Q: The target is the DNA replication and repair protein RecF from Clostridia: MRVCELSLNNFRNYHKQHITFGEGVNILYGDNAQGKTNVLEAIYLFATGKSHRTQKDVDFIRFGTPFADVKIAFDSQQRTQRGEMIFATDKRKRIKLNGIPIQKLGELMGVFNVVCFSPEDLYFIKEGPKERRRFIDICLSQTTPQYFYHLQQYVKVLEQRNAQLKRMNDRATAMLEVWNEKLVVHGTQLMRMREAFLTQITPQAVAIHREMTAENLTITYAPNISYAQLDDMQEAFANKLKQNMQREIEAKTTLYGPHRDDILFYINDHEVKTFGSQGQQRTVVLTLKLAEMSWMHEVKGEYPVLLLDDILS

The starting design is a 64-residue minibinder: MKKKKKFFIKFQIIIIKILGGESGIINANTLEELKSIKTFKKLSKKKRKKIIKILEEIEKEIKK

Computed backbone of the complex, before any changes:
């Protein structure tokens, strides 16, 4: 698939911007580094509904304006499609696809796909496991509608369970059991799909990394819920919640589940987060992004758009 | 005829680069086309080499 046109109104620092793209390599150049990064963010945002730089939609709106607008024309499967996303203060973002309003973000997921490689991707390696979970969630949400569904349900149930834990008195355990059951159903699906994805992508990533660097990359799924076999995931999660109920009541939060998962990266048996040079960390990210490109092509039947932001050293 | 000029890399790539002066966009369907573009030749030798290097690595890894 490819981006044909992008129009930005009151988006970040842009008052108005229109860009036409070619089919192949497109190099956006100029003296406004921040403005050019905002162009990639706009493209990424339409693919994922999220920014690679912020968690708040209000951050997209140009200071002193009531709303921001992003319009995209793109080709997918020999068809030109048109998308629009409108951000307003105090309102949910509004999305149109081919002139038709979309009520749920899930209806957009997988329609336009991107892989982004940017300076912020070092947070994927250097920072806590939240950024690593975000990577896998976005990748699977673009390719697997069932994953996005279970992710949304899991987050919703998790919020409700955490709210219940904060209000716990001596006898509210029956309500917690209802939330436990729902959390386990959706959470087991997330864990299963994460494990399967990493199993599929790891051989490709290892081969790419070895060819680029002659170093040995290892990728390890570090599930928060320990299980002996894949068939044990649901029971293991249910038992973990049951056995630790009092601890979670005292902590006033859910301590166990896939929202606590990690992914670990090693080069020659040394953890890249702790011992990897900045160059090694960038190369691991590039390796994973290239493996993701190939994997998406296999699963979706066409390549996503590759976005590169000033990572060329 | 048009398919002869399709991506050697088989997908669209959008790259951000910072240069002094006017803003613009460079479009190319092959590495050889990119190398011949006047605006691309105006980039510093260091920047051109970095862009070409990453595009060659991507092509090599995805070509299979």
């Amino acid at each position: 698939m490819r981006v044909c046109e992008l129009s930005l109104n009151n988006f970040r620092n842009y008052h108005k911007q229109h860009i036409t793209f070619g089919e192949g390599v497109n190099i956006l150049y100029g003296d406004n580094a921040q403005g050019k990064t905002n162009v990639l963010e706009a493209i990424y945002l339409f693919a994922t509904g999220k920014s690679h730089r912020t968690q708040k939609d209000v951050d997209f709106i140009r200071f002193g304006t009531p709303f921001a607008d992003v319009k995209i024309a793109f080709d997918s499967q020999q068809r030109t499609q048109r998308g629009e996303m409108i951000f307003a203060t105090d309102k949910r973002k509004r999305i149109k696809l081919n002139g038709i309003p979309i009520q749920k973000l899930g209806e957009l997921m997988g329609v336009f796909n991107v892989v982004c490689f940017s300076p912020e991707d070092l947070y994927f390696i250097k920072e806590g496991p939240k950024e690593r979970r975000r990577f896998i969630d976005i990748c699977l949400s673009q390719t697997t509608p069932q994953y996005f569904y279970h992710l949304q349900q899991y987050v919703k149930v998790l919020e409700q369970r955490n709210a219940q834990l904060k209000r716990m008195n001596d006898r509210a355990t029956a309500m917690l059991e209802v939330w436990n059951e729902k959390l386990v159903v959706h959470g087991t699906q997330l864990m299963r799909m994460r494990e399967a994805f990493l199993t599929q992508i790891t051989p490709q990533a290892v081969a790419i990394h070895r060819e680029m660097t002659a170093e040995n990359l290892t990728i390890t799924y570090a599930p928060n819920i320990s299980y002996a076999q894949l068939d044990d995931m649901q029971e293991a999660f249910a038992n973990k919640l049951k056995q630790n109920m009092q601890r979670e009541i005292e902590a006033k939060t859910t301590l166990y589940g896939p929202h606590r998962d990690d992914i670990l990266f090693y080069i020659n048996d040394h953890e890249v987060k702790t011992f990897g040079s900045q160059g090694q960390q960038r190369t691991v990210v590039l390796t994973l992004k290239l493996a993701e490109m190939s994997w998406m092509h296999e699963v979706k039947g066409e390549y996503p758009v590759l976005l590169l932001d000033d990572i060329l050293s | 005829m048009k398919k002869k000029k399709k991506f050697f890399i088989k997908f669209q790539i959008i790259i951000i680069k910072i240069l002094g002066g006017e803003s613009g966009i460079i479009n190319a369907n092959t590495l050889e086309e990119l190398k011949s573009i006047k605006t691309f030749k105006k980039l510093s030798k260091k920047k051109r080499k970095k862009i070409i290097k990453i595009l060659e690595e991507i092509e090599k890894e995805i070509k299979k």

How does it sit?

A: Structures and outcomes here are all computed predictions, not measurements. An isoleucine-rich binder strand, residues 12 to 19, slots between the target strands around Leu28 and Leu308. A second binder strand pairs with target Val25 to Tyr29, and helices cover nearby hydrophobic side chains. This design is our first baseline.

Q: Binder Ser23 grazes the target around Gly30, and Ile26 rests on target Tyr29. Is Ser23Gln+Ile26Tyr a stronger binder?

A: No, it is predicted to be far weaker. The new side chains hydrogen-bond to target Lys36 and Tyr29, but binder Ile51 and Ile54 lose packing, which may outweigh those bonds.

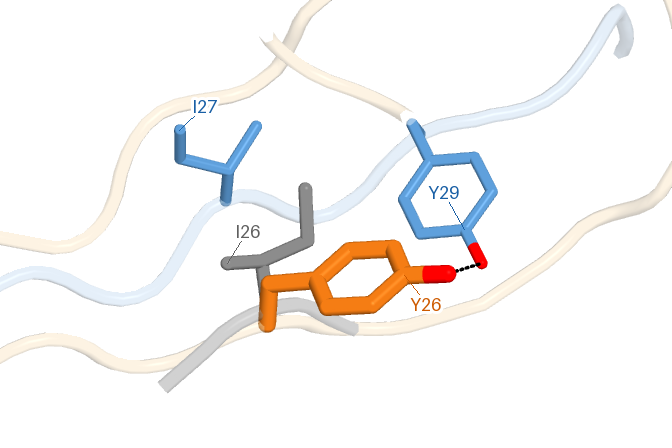
Ile26Tyr beside target Ile27 and Tyr29, with the old side chain gray, the new one orange and target residues blue. Throughout, dashed lines are the polar contacts of just the one model drawn; the discussion ignores those that don't recur across predictions.

Q: Binder Gly24 pairs with the backbone of target Tyr29, while Ile51 touches target Ile27 and Leu312. Does Gly24Ile+Ile51Trp bind less well than the baseline?

A: Yes, far less well in the prediction. The mutant cannot be placed reliably, so crowding by the larger side chains is only a guess.

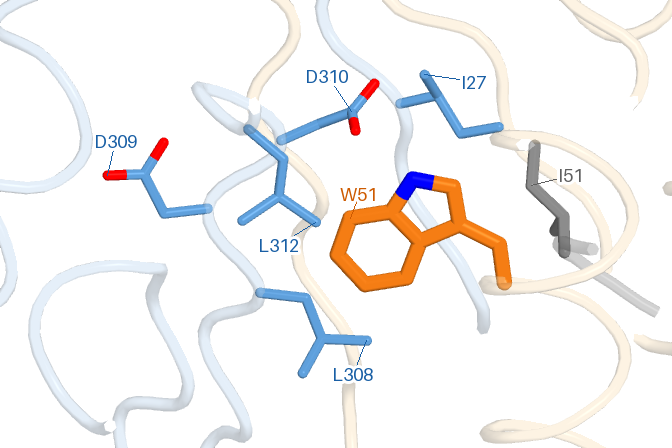
Ile51Trp with target Ile27, Leu308 and Leu312.

Q: Binder Phe11 lies against target Met293, Tyr303 and Leu306, and Ile58 against target Leu290. What does Phe11His+Ile58Arg do to binding?

A: Predicted binding becomes much weaker. His11 keeps only target Tyr303, and Arg58 moves to target Met293. This greasy patch probably suits polar groups poorly.

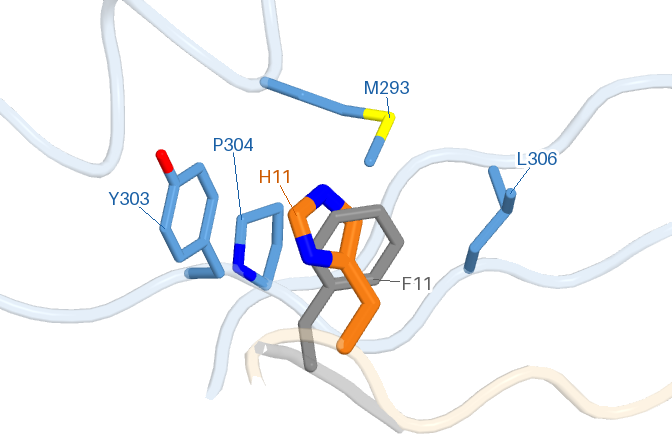
Phe11His with target Met293, Tyr303 and Leu306.

Q: Binder Phe7 has no steady partner, while Gln12 hydrogen-bonds to the target backbone at Val3 and Gly22. What is the effect of Phe7Arg+Gln12Tyr?

A: Neutral, as modelled. Arg7 brushes target Glu23. Tyr12 takes up the backbone bonds to target Gly24 and Asn26 that binder Ile13 makes in the baseline, suggesting the strand adapts by sliding.

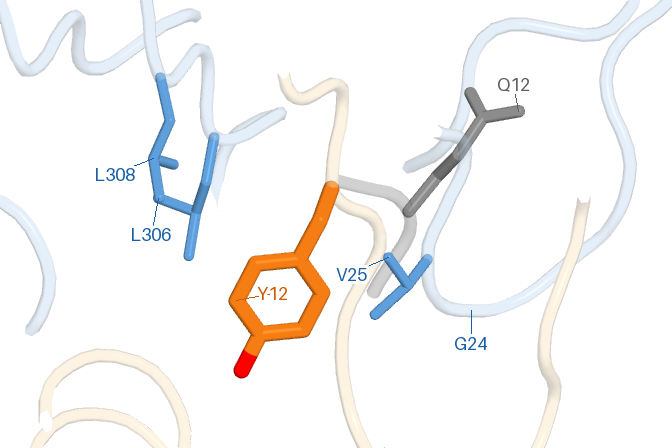
Gln12Tyr near target Gly24, Val25 and Leu306, with the old binder laid onto the new pose.

Q: Starting again from the free Phe7 and from Phe11 on its hydrophobic patch, is Phe7Lys+Phe11Ile a stronger binder?

A: No, it is expected to bind about as well. Lys7 forms a salt bridge with target Glu23, and Ile11 keeps all three of phenylalanine's partners, so an aromatic ring seems dispensable there.

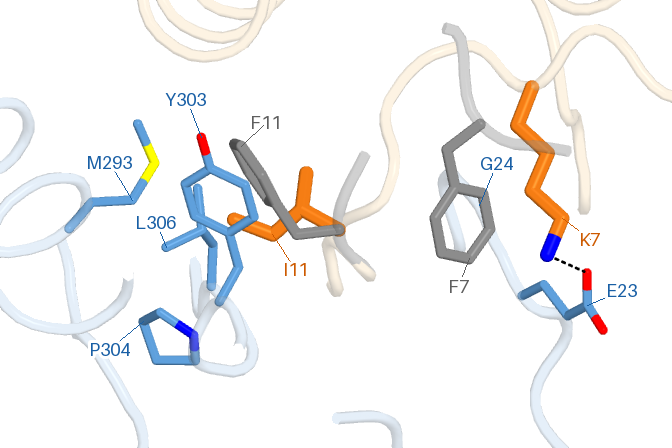
Phe7Lys+Phe11Ile with target Glu23, Met293, Tyr303 and Leu306.

Q: Binder Leu34 touches target Ile27, and Glu61 lies along target Ile208, Glu211, Met212 and Leu290. Does Leu34Phe+Glu61Asp bind less well?

A: Yes, computed binding drops sharply. Phe34 still meets target Ile27, but binder Phe40 no longer does, and Asp61 scarcely reaches target Leu290. Added bulk, lost reach or both could be responsible.

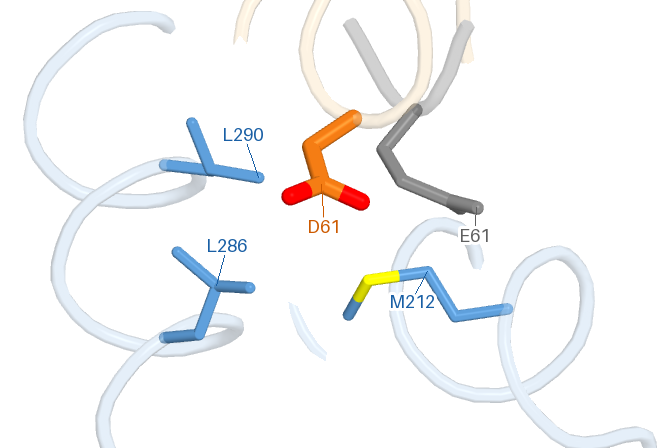
Glu61Asp near target Met212, Leu286 and Leu290, with the old binder laid onto the new pose.

Q: Binder Ile13 contacts target Leu306 and Leu308, and Ile16 contacts target Leu28, Lys36 and Leu40. What follows from Ile13Met+Ile16Arg?

A: Binding is predicted to weaken. Arg16 gains a salt bridge to target Asp309 but leaves target Leu28, while Met13 trades target Leu308 for Val25. The charge pair may not repay the disturbed packing.

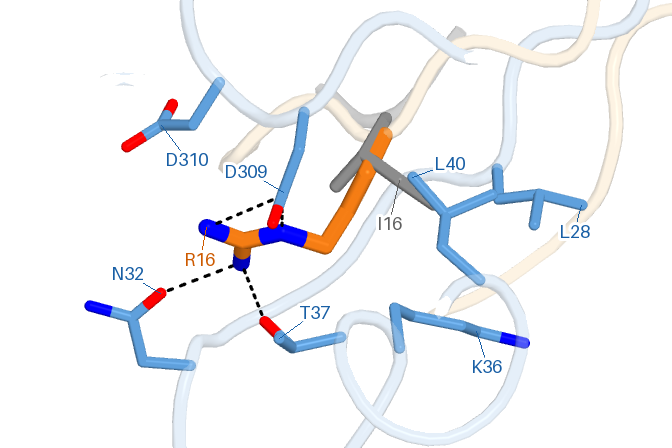
Ile16Arg with target Leu28, Lys36, Leu40 and Asp309.

Q: Binder Gln12 sits by target Arg2 and Val3, and Ala28 pairs with the backbone of target Val25. In brief, what is the effect of Gln12Trp+Ala28Trp?

A: Strongly negative, by prediction. No trustworthy arrangement emerges, so contacts cannot explain it. Two bulky rings might obstruct strand pairing.

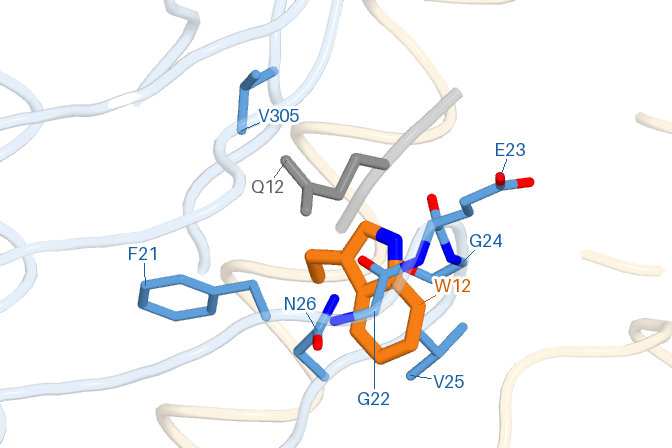
Gln12Trp near target Phe21, Gly22 and Asn26, with the mutant laid onto the baseline's pose.

Q: Binder Ile25 touches target Phe21, Asn26 and Leu28, and Ile26 touches target Tyr29. Is Ile25Trp+Ile26Leu a stronger binder?

A: No, it is modelled as weaker. Both positions keep those partners, but binder Ile54, Lys60 and Glu61 lose contacts, perhaps because their helix shifts.

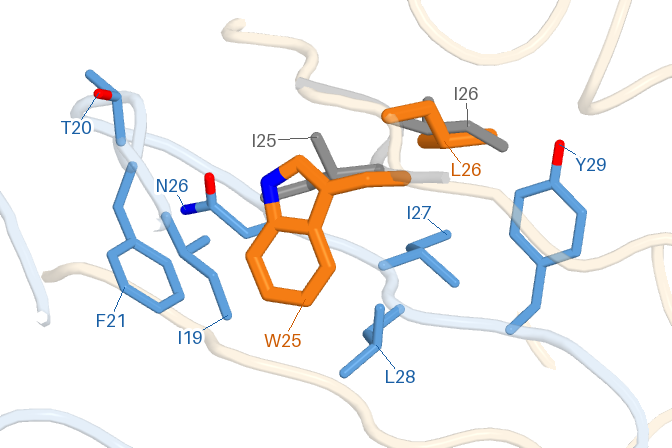
Ile25Trp+Ile26Leu with target Phe21 and Asn26 to Tyr29.

Q: Binder Gly21 skims target Asp31, and binder Gly24 pairs with target Tyr29. Does Gly21Asn+Gly24Trp bind less well?

A: Yes, predicted binding is far poorer. Asn21 adds little, and Trp24 packs and hydrogen-bonds with target Tyr29, while binder Ile14 loses target Leu40. Both mutants that enlarge position 24 fare badly, hinting that glycine fits best, though neither isolates it.

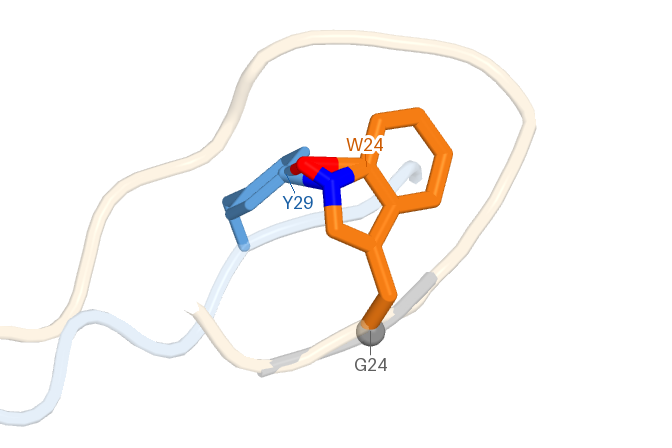
Gly24Trp beside target Tyr29.

Q: Binder Ile14 nestles among target Val3, Phe21, Leu40, Val305 and Leu307, and Ile18 touches target Ala33. What consequence does Ile14Leu+Ile18Glu have?

A: Computed binding becomes weaker. Leu14 swaps target Val3 for Asn26, Glu18 stays on target Ala33, and binder Lys17 loses target Leu312. These small shifts offer no clear cause.

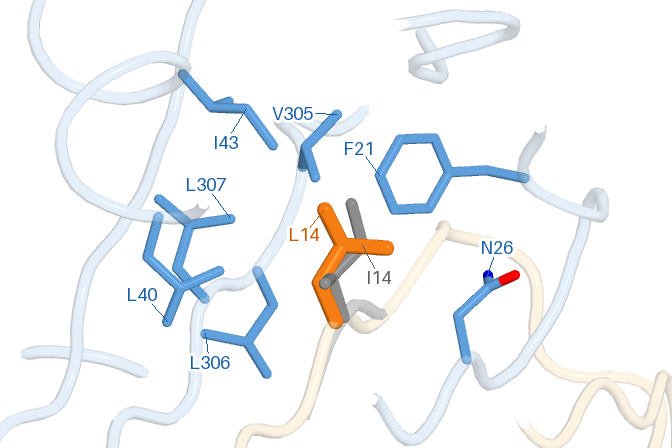
Ile14Leu with target Phe21, Asn26, Leu40 and Leu307.

Q: Binder Gln12 bonds to target Val3 and Gly22, while Ser23 only just reaches target Lys36 and Tyr29 to Asp31. What is the effect of Gln12Asn+Ser23Glu?

A: Positive, in the prediction, so this mutant becomes the baseline. Asn12 keeps those bonds and adds a backbone bond to target Met1. Binder Glu23 forms a salt bridge with target Lys36 and hydrogen-bonds to the target backbone at Asp31 and Asn32. A carboxylate plausibly suits that lysine and loop, but either mutation could supply the gain.

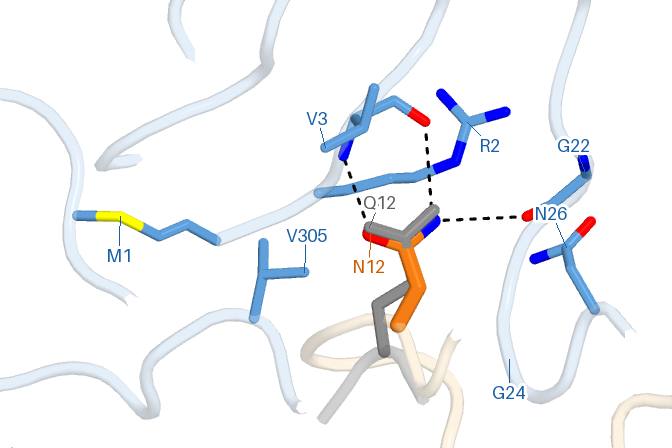
Gln12Asn with target Met1, Arg2, Val3 and Gly22.

Q: Binder Ile13 now rests on target Val25, Leu306 and Leu308, and Gly20 grazes target Asp31. Is Ile13Val+Gly20Lys a stronger binder?

A: No, its predicted binding is about the same. Val13 keeps the same partners and Lys20 hardly engages target Asp31, so the smaller branched side chain seems sufficient. Neither mutation is kept here.

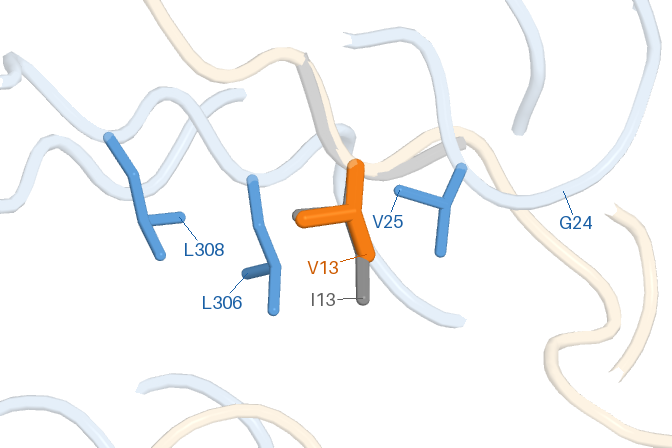
Ile13Val with target Val25, Leu306 and Leu308.

Q: Binder Lys17 pairs with the backbone of target Leu28 and touches target Asp310, with Gly20 still near target Asp31. Does Lys17Ala+Gly20Lys bind less well?

A: No, it is predicted to bind better, and both mutations join the baseline. Ala17 adds a backbone bond to target Gly30, while Lys20 remains peripheral. A small side chain may let the strands close up. Gly20Lys also appears in the preceding neutral mutant, which points toward Lys17Ala without proving it.

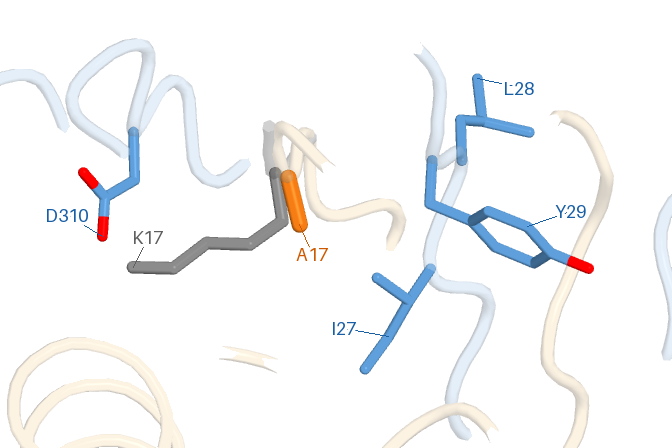
Lys17Ala with target Ile27, Leu28, Tyr29 and Asp310.

Q: In this baseline, binder Ile14 touches target Val3, Phe21, Leu28, Leu40 and Leu307, and Ile18 still meets target Ala33. What does Ile14Leu+Ile18Glu do now?

A: Modelled binding is essentially unchanged, and the baseline stays. Leu14 remains in the hydrophobic pocket, and Glu18 brushes target Gly30 and Asp31. Binder Ile16 picks up target Ala33, which might explain why the same pair is tolerated in this background.

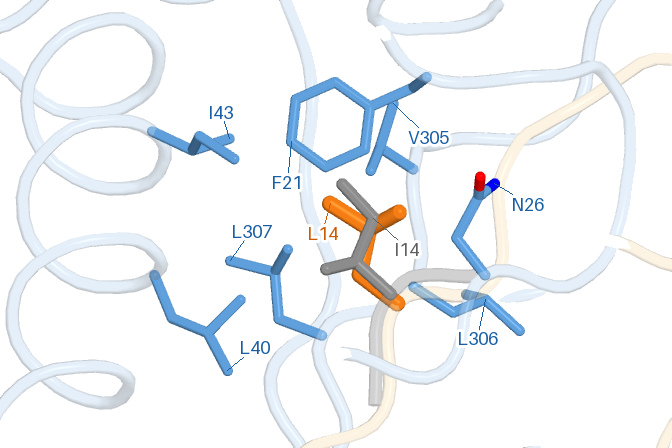
Ile14Leu with target Phe21, Leu40, Val305 and Leu307.

Q: Which design is best overall?

A: Gln12Asn+Lys17Ala+Gly20Lys+Ser23Glu, which has a confidently modelled interface and is predicted to bind far better than the start: MKKKKKFFIKFNIIIIAILKGEEGIINANTLEELKSIKTFKKLSKKKRKKIIKILEEIEKEIKK

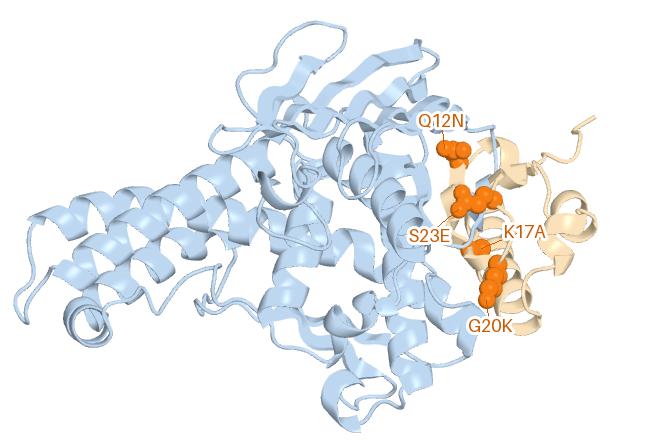
The final complex, with the target pale blue, the binder pale orange and the mutated side chains as orange spheres.

Q: What does this target want from a binder?

A: The predictions favor two strands paired with the target's backbone, with aliphatic side chains at binder positions 13 to 16 and isoleucines at 25 and 26. They favor hydrophobic residues at 11 and 58, near target Leu306, and keeping the binder's Leu34, Ile51 and Glu61. The gains come with asparagine at 12 plus glutamate at 23, facing target Lys36, and with alanine at 17 plus lysine at 20.

They disfavor mutants that add bulk at binder position 24, put tryptophan at 25, 28 or 51, place arginine at 16 or 58, or shorten Glu61. Because the mutations come in pairs, each single-position preference is an inference. Across the mutants, a new polar bond does not reliably make up for lost hydrophobic packing.